A tyrosine on one strand of the target, just ahead of an asparagine-rich loop, marks the site studied here. The target is a YbjN domain-containing protein from the Bacteroidota/Chlorobiota group, and the binder is a nanobody.

Target sequence: MSSQFTHSIKLIEELLGVEFSNDGNLYSVNLKNSKTHTDIHVELHLEAENNFLVSVYTNNCHLQLQNCSNIIVSNMLEEFIFTSETEEFISGMIISKQGDCSLYSNVKKSILNSDFSELNSEKLLSAVALSITESAN

Starting nanobody: QVQLVESGGGLVQVGGSLRLSCVVSGSTENYIALGWYRQAPGKRREMVADIFSNGGTNYAGSVKGRFTISRDNAKKTSYLQMNNVKPEDTGVYYCRLISSSSYWGQGTQVTVSS

The predicted pose of the binder on its target:
Amino acid sequence: MSSQFTHSIKLIEELLGVEFSNDGNLYSVNLKNSKTHTDIHVELHLEAENNFLVSVYTNNCHLQLQNCSNIIVSNMLEEFIFTSETEEFISGMIISKQGDCSLYSNVKKSILNSDFSELNSEKLLSAVALSITESAN
Amino acid sequence: QVQLVESGGGLVQVGGSLRLSCVVSGSTENYIALGWYRQAPGKRREMVADIFSNGGTNYAGSVKGRFTISRDNAKKTSYLQMNNVKPEDTGVYYCRLISSSSYWGQGTQVTVSS
């Protein structure tokens, strides 16, 4: 388990005010959605390398994002983001401190109009969410 | 203390059917979902099916249309109906309860033979 992963976990814990439970390769934490007052259960399943699976349960949905390699924590937006990336595509699971969850899969990097070499994935996924909404229209 | 006990595993012929049960004992006042996972030798544990507290269901693509998850809240039991089983369905099946924490059963073996 990398020091970047451990550091990012601590940043999420600071944002949420709660600690992850750790049982071997499984990290888990509960949130509550502030609008619905329902529980959100977040799991990170570590792989042998610097990859992990994100699994999020709500009272009506089970979202998964495979092959995640990066965690971004935004105190300003009060969100944390897990990303999975190939040469052409990026996917992300965005979770807010208020328990809102969004999954964006296989968004072409070319529509982000960005240089990916030094990018903050938080901004990329926010722009992706807006771009997908406009494209689906 | 929450405990989950699976039953109903065993040997089943290709194309056959089997029903697994998972009884939840102990107190869990609010839960998010009940689920089934499976693990074949040398593979990672994988999701098979979920039933959510609101009654909705979710299935892995490999079992959709063949397996059905259900529950009986009065008996605190979830069921996995396995129809038209295939050799790749062989493995240890674990039930799960997702609440403020997540809990696993000890597993029940399902072996699909030709």

All structures and effects come from comparing computed models, and none has been measured. Numbering runs sequentially along each chain and follows no antibody scheme. Each trial mutates the parent, meaning the best design so far.

How would you rate R96Y/S100I as a change to binding? In the binder's CDR3, R96 forms a salt bridge with target E43 and a hydrogen bond to target Y57, while S100 grazes target N30 and H41. Very harmful, most likely. The variant has no reliable modelled pose. Losing the charge pair is a plausible cause, though S100I may contribute.

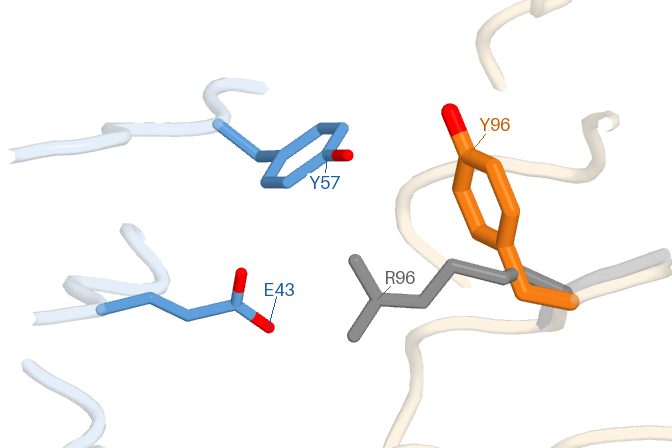
R96Y near target E43 and Y57, laid onto the parent's pose, with the old side chain gray, the new one orange and target residues blue. Here and below, any dashes link polar atoms that lie close in one sampled model; the text counts only contacts that most of the models share.

What happens to binding with F52Y/R96L/I98P? F52 in CDR2 lies against target N59 through H62, R96 pairs with target E43, and I98 in CDR3 rests on target H41 and Y57. Binding probably deteriorates sharply, and no placement is convincing. Leucine cannot keep the salt bridge and proline may distort CDR3, but the effects cannot be separated.

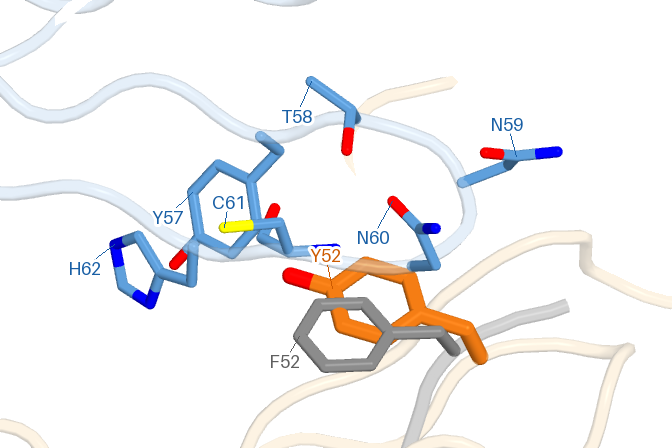
F52Y laid onto the parent's pose, beside target Y57 through H62.

Would you regret ordering I32L, given that this CDR1 isoleucine touches target D39, Y57 and T58? No, predicted binding improves greatly, and this becomes the parent. Leucine keeps those partners and reaches target N59, whose backbone now hydrogen-bonds with that of binder N54. Moving the branch farther from the main chain may let CDR1 settle more comfortably.

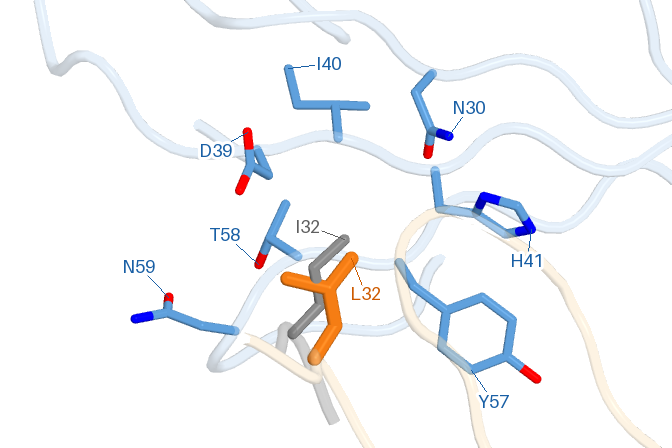
I32L among target residues including D39, Y57, T58 and N59.

Can F52D/I98V/S100E be regarded as beneficial? F52 covers target N59 through H62, I98 touches target H41 and Y57, and the backbone of S100 bonds to target N30. Yes, the prediction is better, and all three are carried forward.

The binder shifts: D52 keeps only target H62, V98 keeps Y57, and E100 skims H41. Binder Y37 trades its hydrogen bond to target Y57 for packing against H45, L32 leaves target T58 and N59, and binder E46 meets target E47 despite their like charges. Smaller side chains may allow a better overall seating, but no single mutation can take the credit.

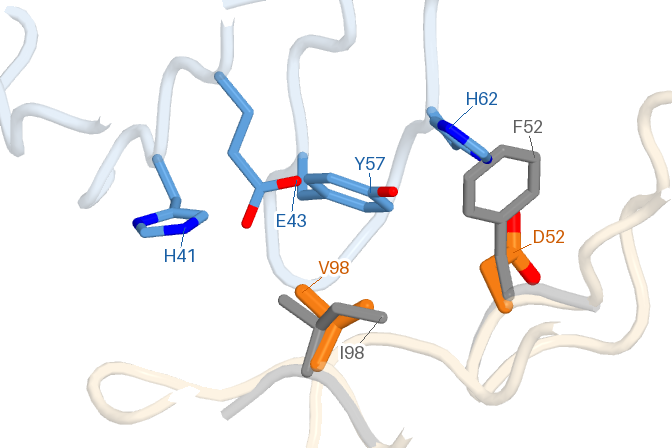
F52D and I98V near target H41, E43, Y57 and H62, with the old binder laid onto the new pose.

Does S101N, at a CDR3 serine with no lasting target contact, undermine what the parent does well? No, it is predicted to keep pace, and the parent stays. Asparagine finds no partner either, which probably explains the indifference.

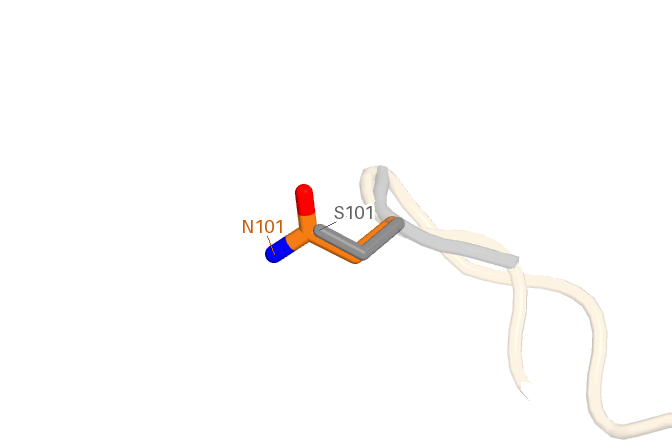
S101N, with no target residue close enough to draw.

How would you rate L34Q, at a CDR1 leucine that stays clear of the target? Neutral, most likely, so it is not kept. Glutamine also stays clear, and its added polarity seems not to disturb the interface.

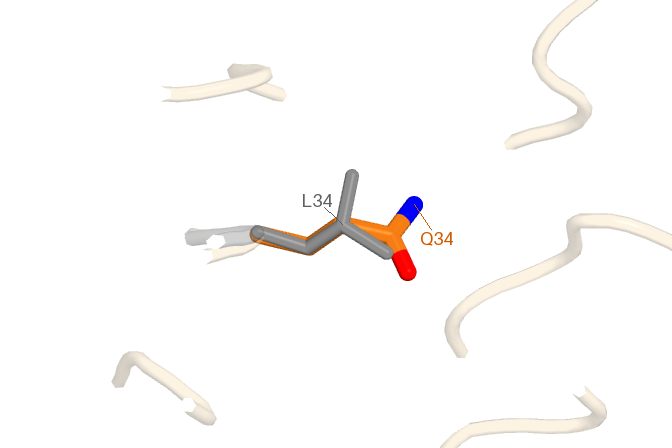
L34Q, with no target residue within drawing range.

What happens to binding with N54K/Y59F/V98I? In CDR2, N54 hydrogen-bonds to the backbone of target N59, and binder Y59 bonds through its own backbone to target Q66; V98 sits on target Y57. Binding probably becomes much worse.

F59 and I98 keep those contacts, but K54 only brushes target N59 and N60. Binder D50 loses its hydrogen bond to target Q64, and new bonds from binder R45 and W104 to target N25 and D23 apparently do not compensate. A disturbed CDR2 is a possible cause, with the responsible mutation unclear.

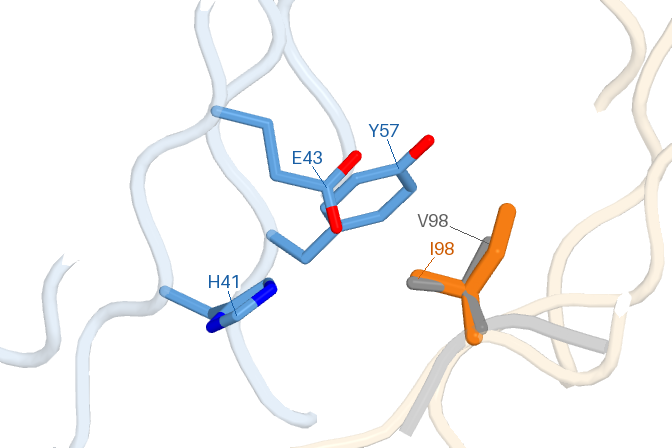
V98I beside target H41, E43 and Y57.

Would you regret ordering N54Q/S101N, where N54 bonds to the backbone of target N59 and S101 has no regular partner? Not really; predicted binding is about the same, and the parent stands. Q54 leans on target N60, N101 remains free, and binder S53 now bonds to the N59 backbone. That substitute may be why the original bond is dispensable here.

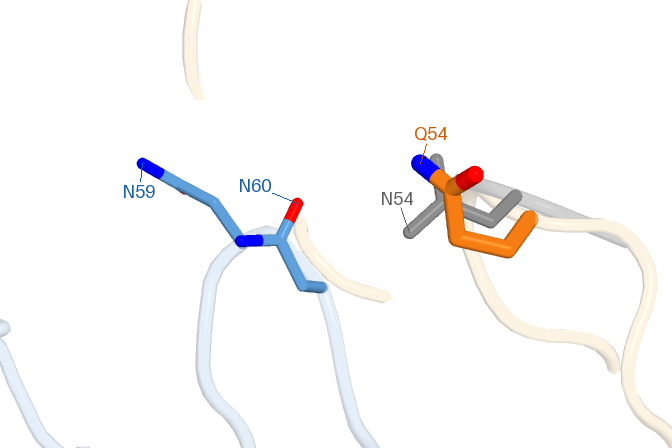
N54Q next to target N59 and N60.

Can D52T/S53H/N54Q be regarded as beneficial? Along CDR2, D52 touches target H62, S53 grazes target N59, and N54 bonds to that residue's backbone. No, it is predicted to be strongly detrimental, with no dependable pose. N54Q was tolerated before, so suspicion falls on the other mutations or the combination. A bulky histidine might prevent position 53 from supplying the substitute bond.

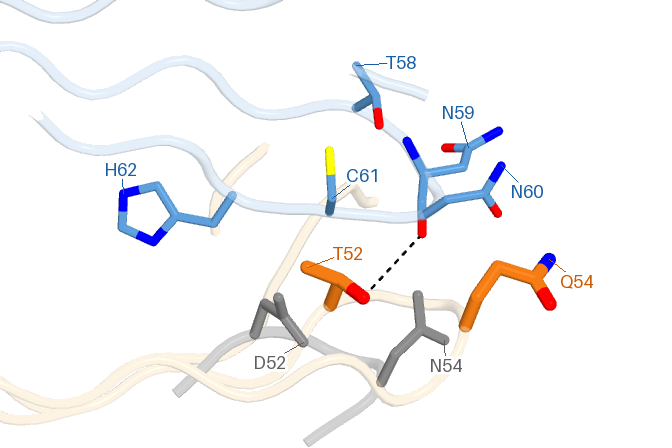
D52T and N54Q beside target T58 through H62.

Does L32Y undermine the parent, whose CDR1 leucine now rests on target H41 and Y57? No, it builds on it in the prediction and is carried forward. Tyrosine keeps both partners and adds target T58, while the backbone of binder S99 gains a hydrogen bond to target H41. The broad ring probably covers this partly aromatic patch more fully.

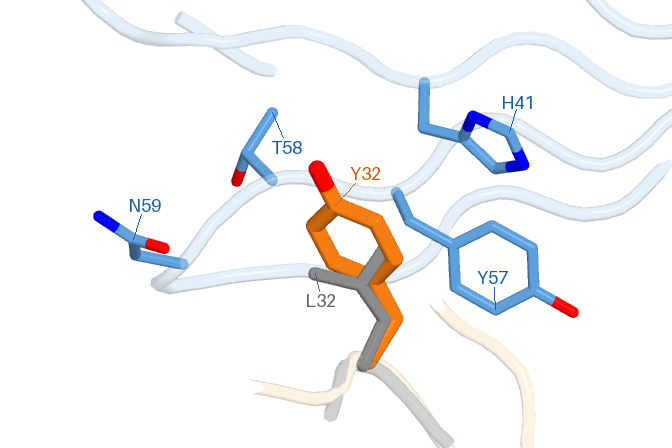
L32Y with target H41, Y57, T58 and N59.

How would you rate A33Y, at a CDR1 alanine that only just reaches target Y57? Very harmful, most likely. The model cannot place the variant with any certainty, which suggests too little room here for an aromatic ring.

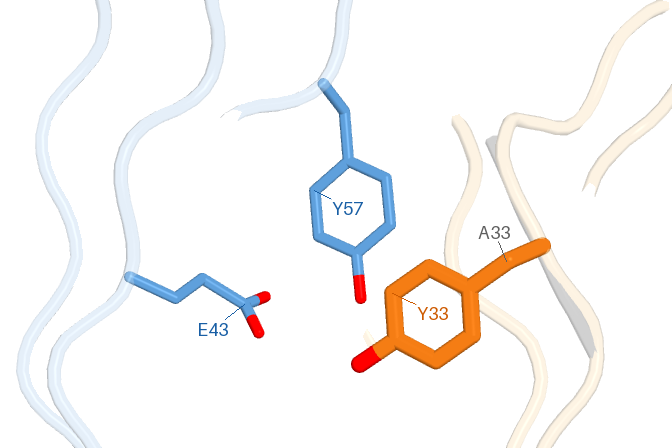
A33Y laid onto the parent's pose, near target E43 and Y57.

What happens to binding with Y32I, replacing the ring that lies against target H41, Y57 and T58? Binding probably deteriorates a great deal. Isoleucine holds H41 and Y57 but loses T58. It has now fared worse than both leucine and tyrosine, so branching close to the backbone may suit this position poorly.

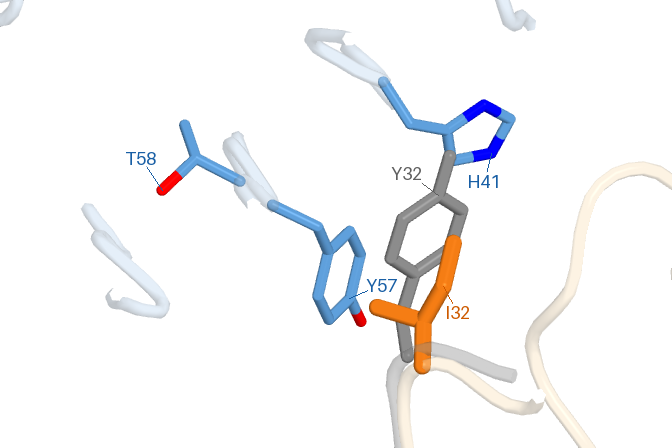
Y32I against target H41, Y57 and T58.

Would you regret ordering A33V/E100G, where A33 skims target Y57 and E100 in CDR3 now leans on target N30? No, it improves predicted binding, and the pair joins the parent.

V33 nestles against target Y57 and H62, while G100 has no lasting contact. CDR1 changes its grip: Y32 leaves target H41, Y57 and T58, and Y31 settles onto target N59, N60 and C61. Valine plausibly fills a space too small for tyrosine, although glycine's flexibility could also help.

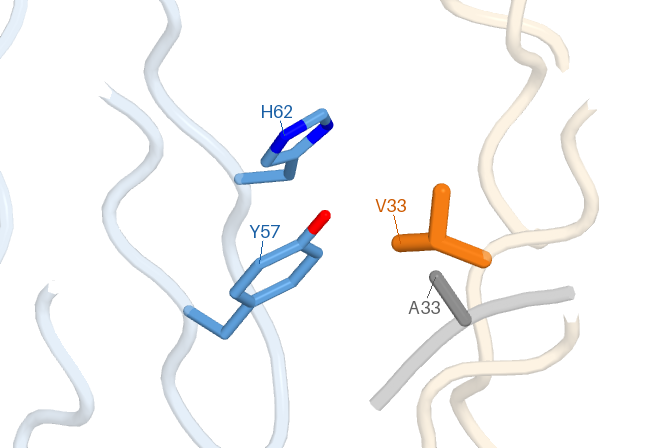
A33V with target Y57 and H62.

Can Y31N/N58S/Y59D be regarded as beneficial? Y31 in CDR1 covers target N59 through C61 and hydrogen-bonds to the backbone of H62. In CDR2, N58 touches target Q64, and the backbone of Y59 bonds to target Q66. No, the predicted harm is large, and no trustworthy pose emerges. Shrinking these side chains probably weakens separate footholds at once, in unknown shares.

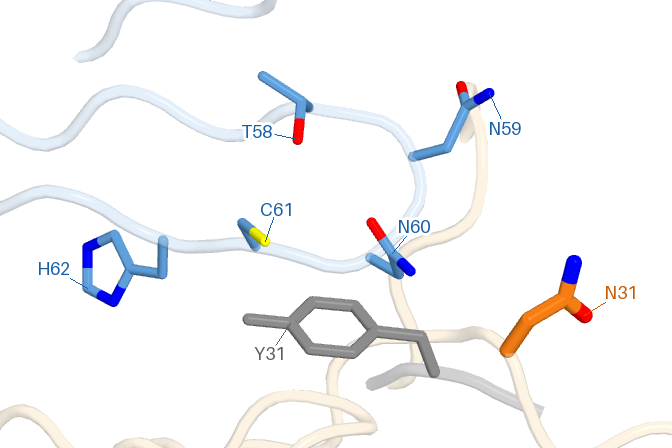
Y31N beside target T58 through H62.

Does N58G alone, at the CDR2 asparagine resting on target Q64, undermine the parent? Yes, severely in the prediction, which yields no settled pose. Glycine removes the side chain that meets Q64 and may also loosen the backbone beside binder Y59, which bonds to target Q66.

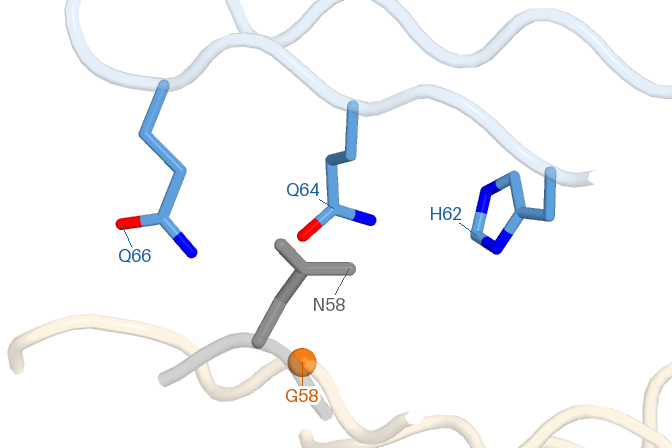
N58G near target H62, Q64 and Q66.

How would you rate V98D, at the CDR3 valine that sits against target Y57? Very harmful, most likely, with no credible placement. Aspartate puts a charge where nonpolar valine or isoleucine met the ring, and nearby target E43 may repel it.

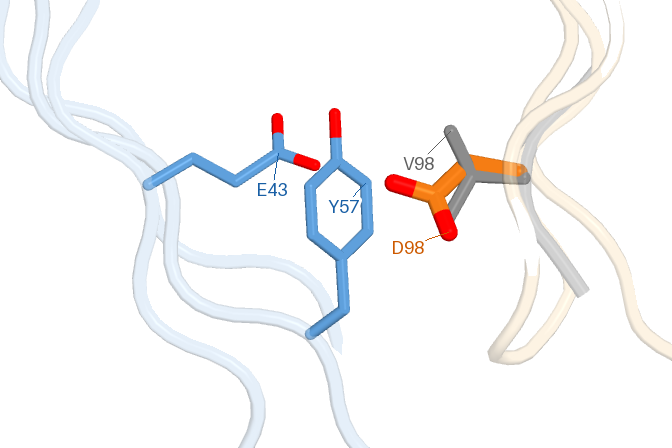
V98D laid onto the parent's pose, near target E43 and Y57.

What happens to binding with Y31D/R96Y, when Y31 engages target N59 through H62 and R96 pairs with target E43? Binding probably falls steeply, and the pose is again uncertain. The variant gives up both an aromatic contact and the salt bridge, and either loss might be enough.

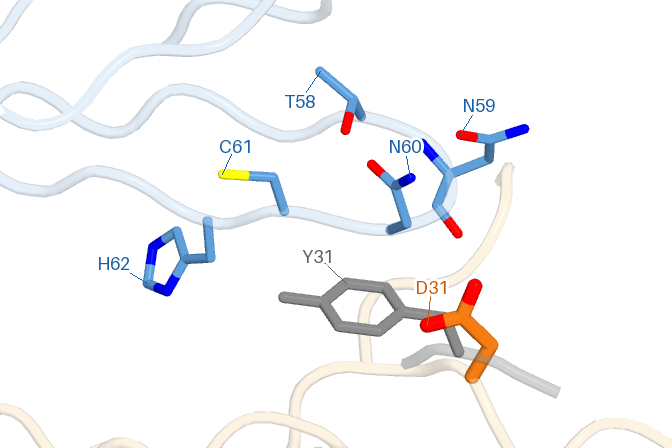
Y31D laid onto the parent's pose, beside target T58 through H62.

The best design overall is the parent formed by A33V/E100G. It differs from the start by I32Y/A33V/F52D/I98V/S100G and is predicted to bind far better, with a confidently modelled interface.

Final nanobody: QVQLVESGGGLVQVGGSLRLSCVVSGSTENYYVLGWYRQAPGKRREMVADIDSNGGTNYAGSVKGRFTISRDNAKKTSYLQMNNVKPEDTGVYYCRLVSGSSYWGQGTQVTVSS

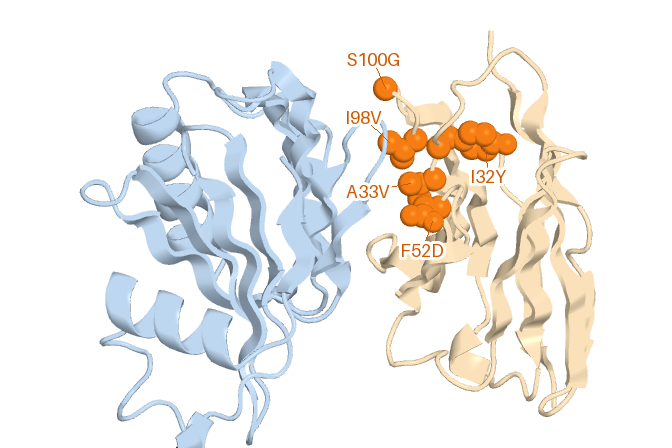
The final complex, with the target pale blue, the binder pale orange and side chains that differ from the start as orange spheres.

The predictions favor compact nonpolar side chains around target Y57, supplied by binder V33 and V98, and a tyrosine at binder position 31 along the target's N59 to H62 stretch. They also favor keeping R96 opposite target E43, although it and Y31 were only ever replaced alongside other mutations. Binder N58 and D50 meet target Q64, and the backbone of binder Y59 bonds to Q66. Framework residues Y37, R44, E46 and M47 extend the modelled interface over target N25, H45 through E47, and L53.

Tyrosine is preferred at binder position 32, though its direct contacts fade in the final model, while positions 34 and 101 tolerate the polar swaps tried. The predictions argue against isoleucine at 32, a large ring at 33, glycine at 58 and a negative charge at 98.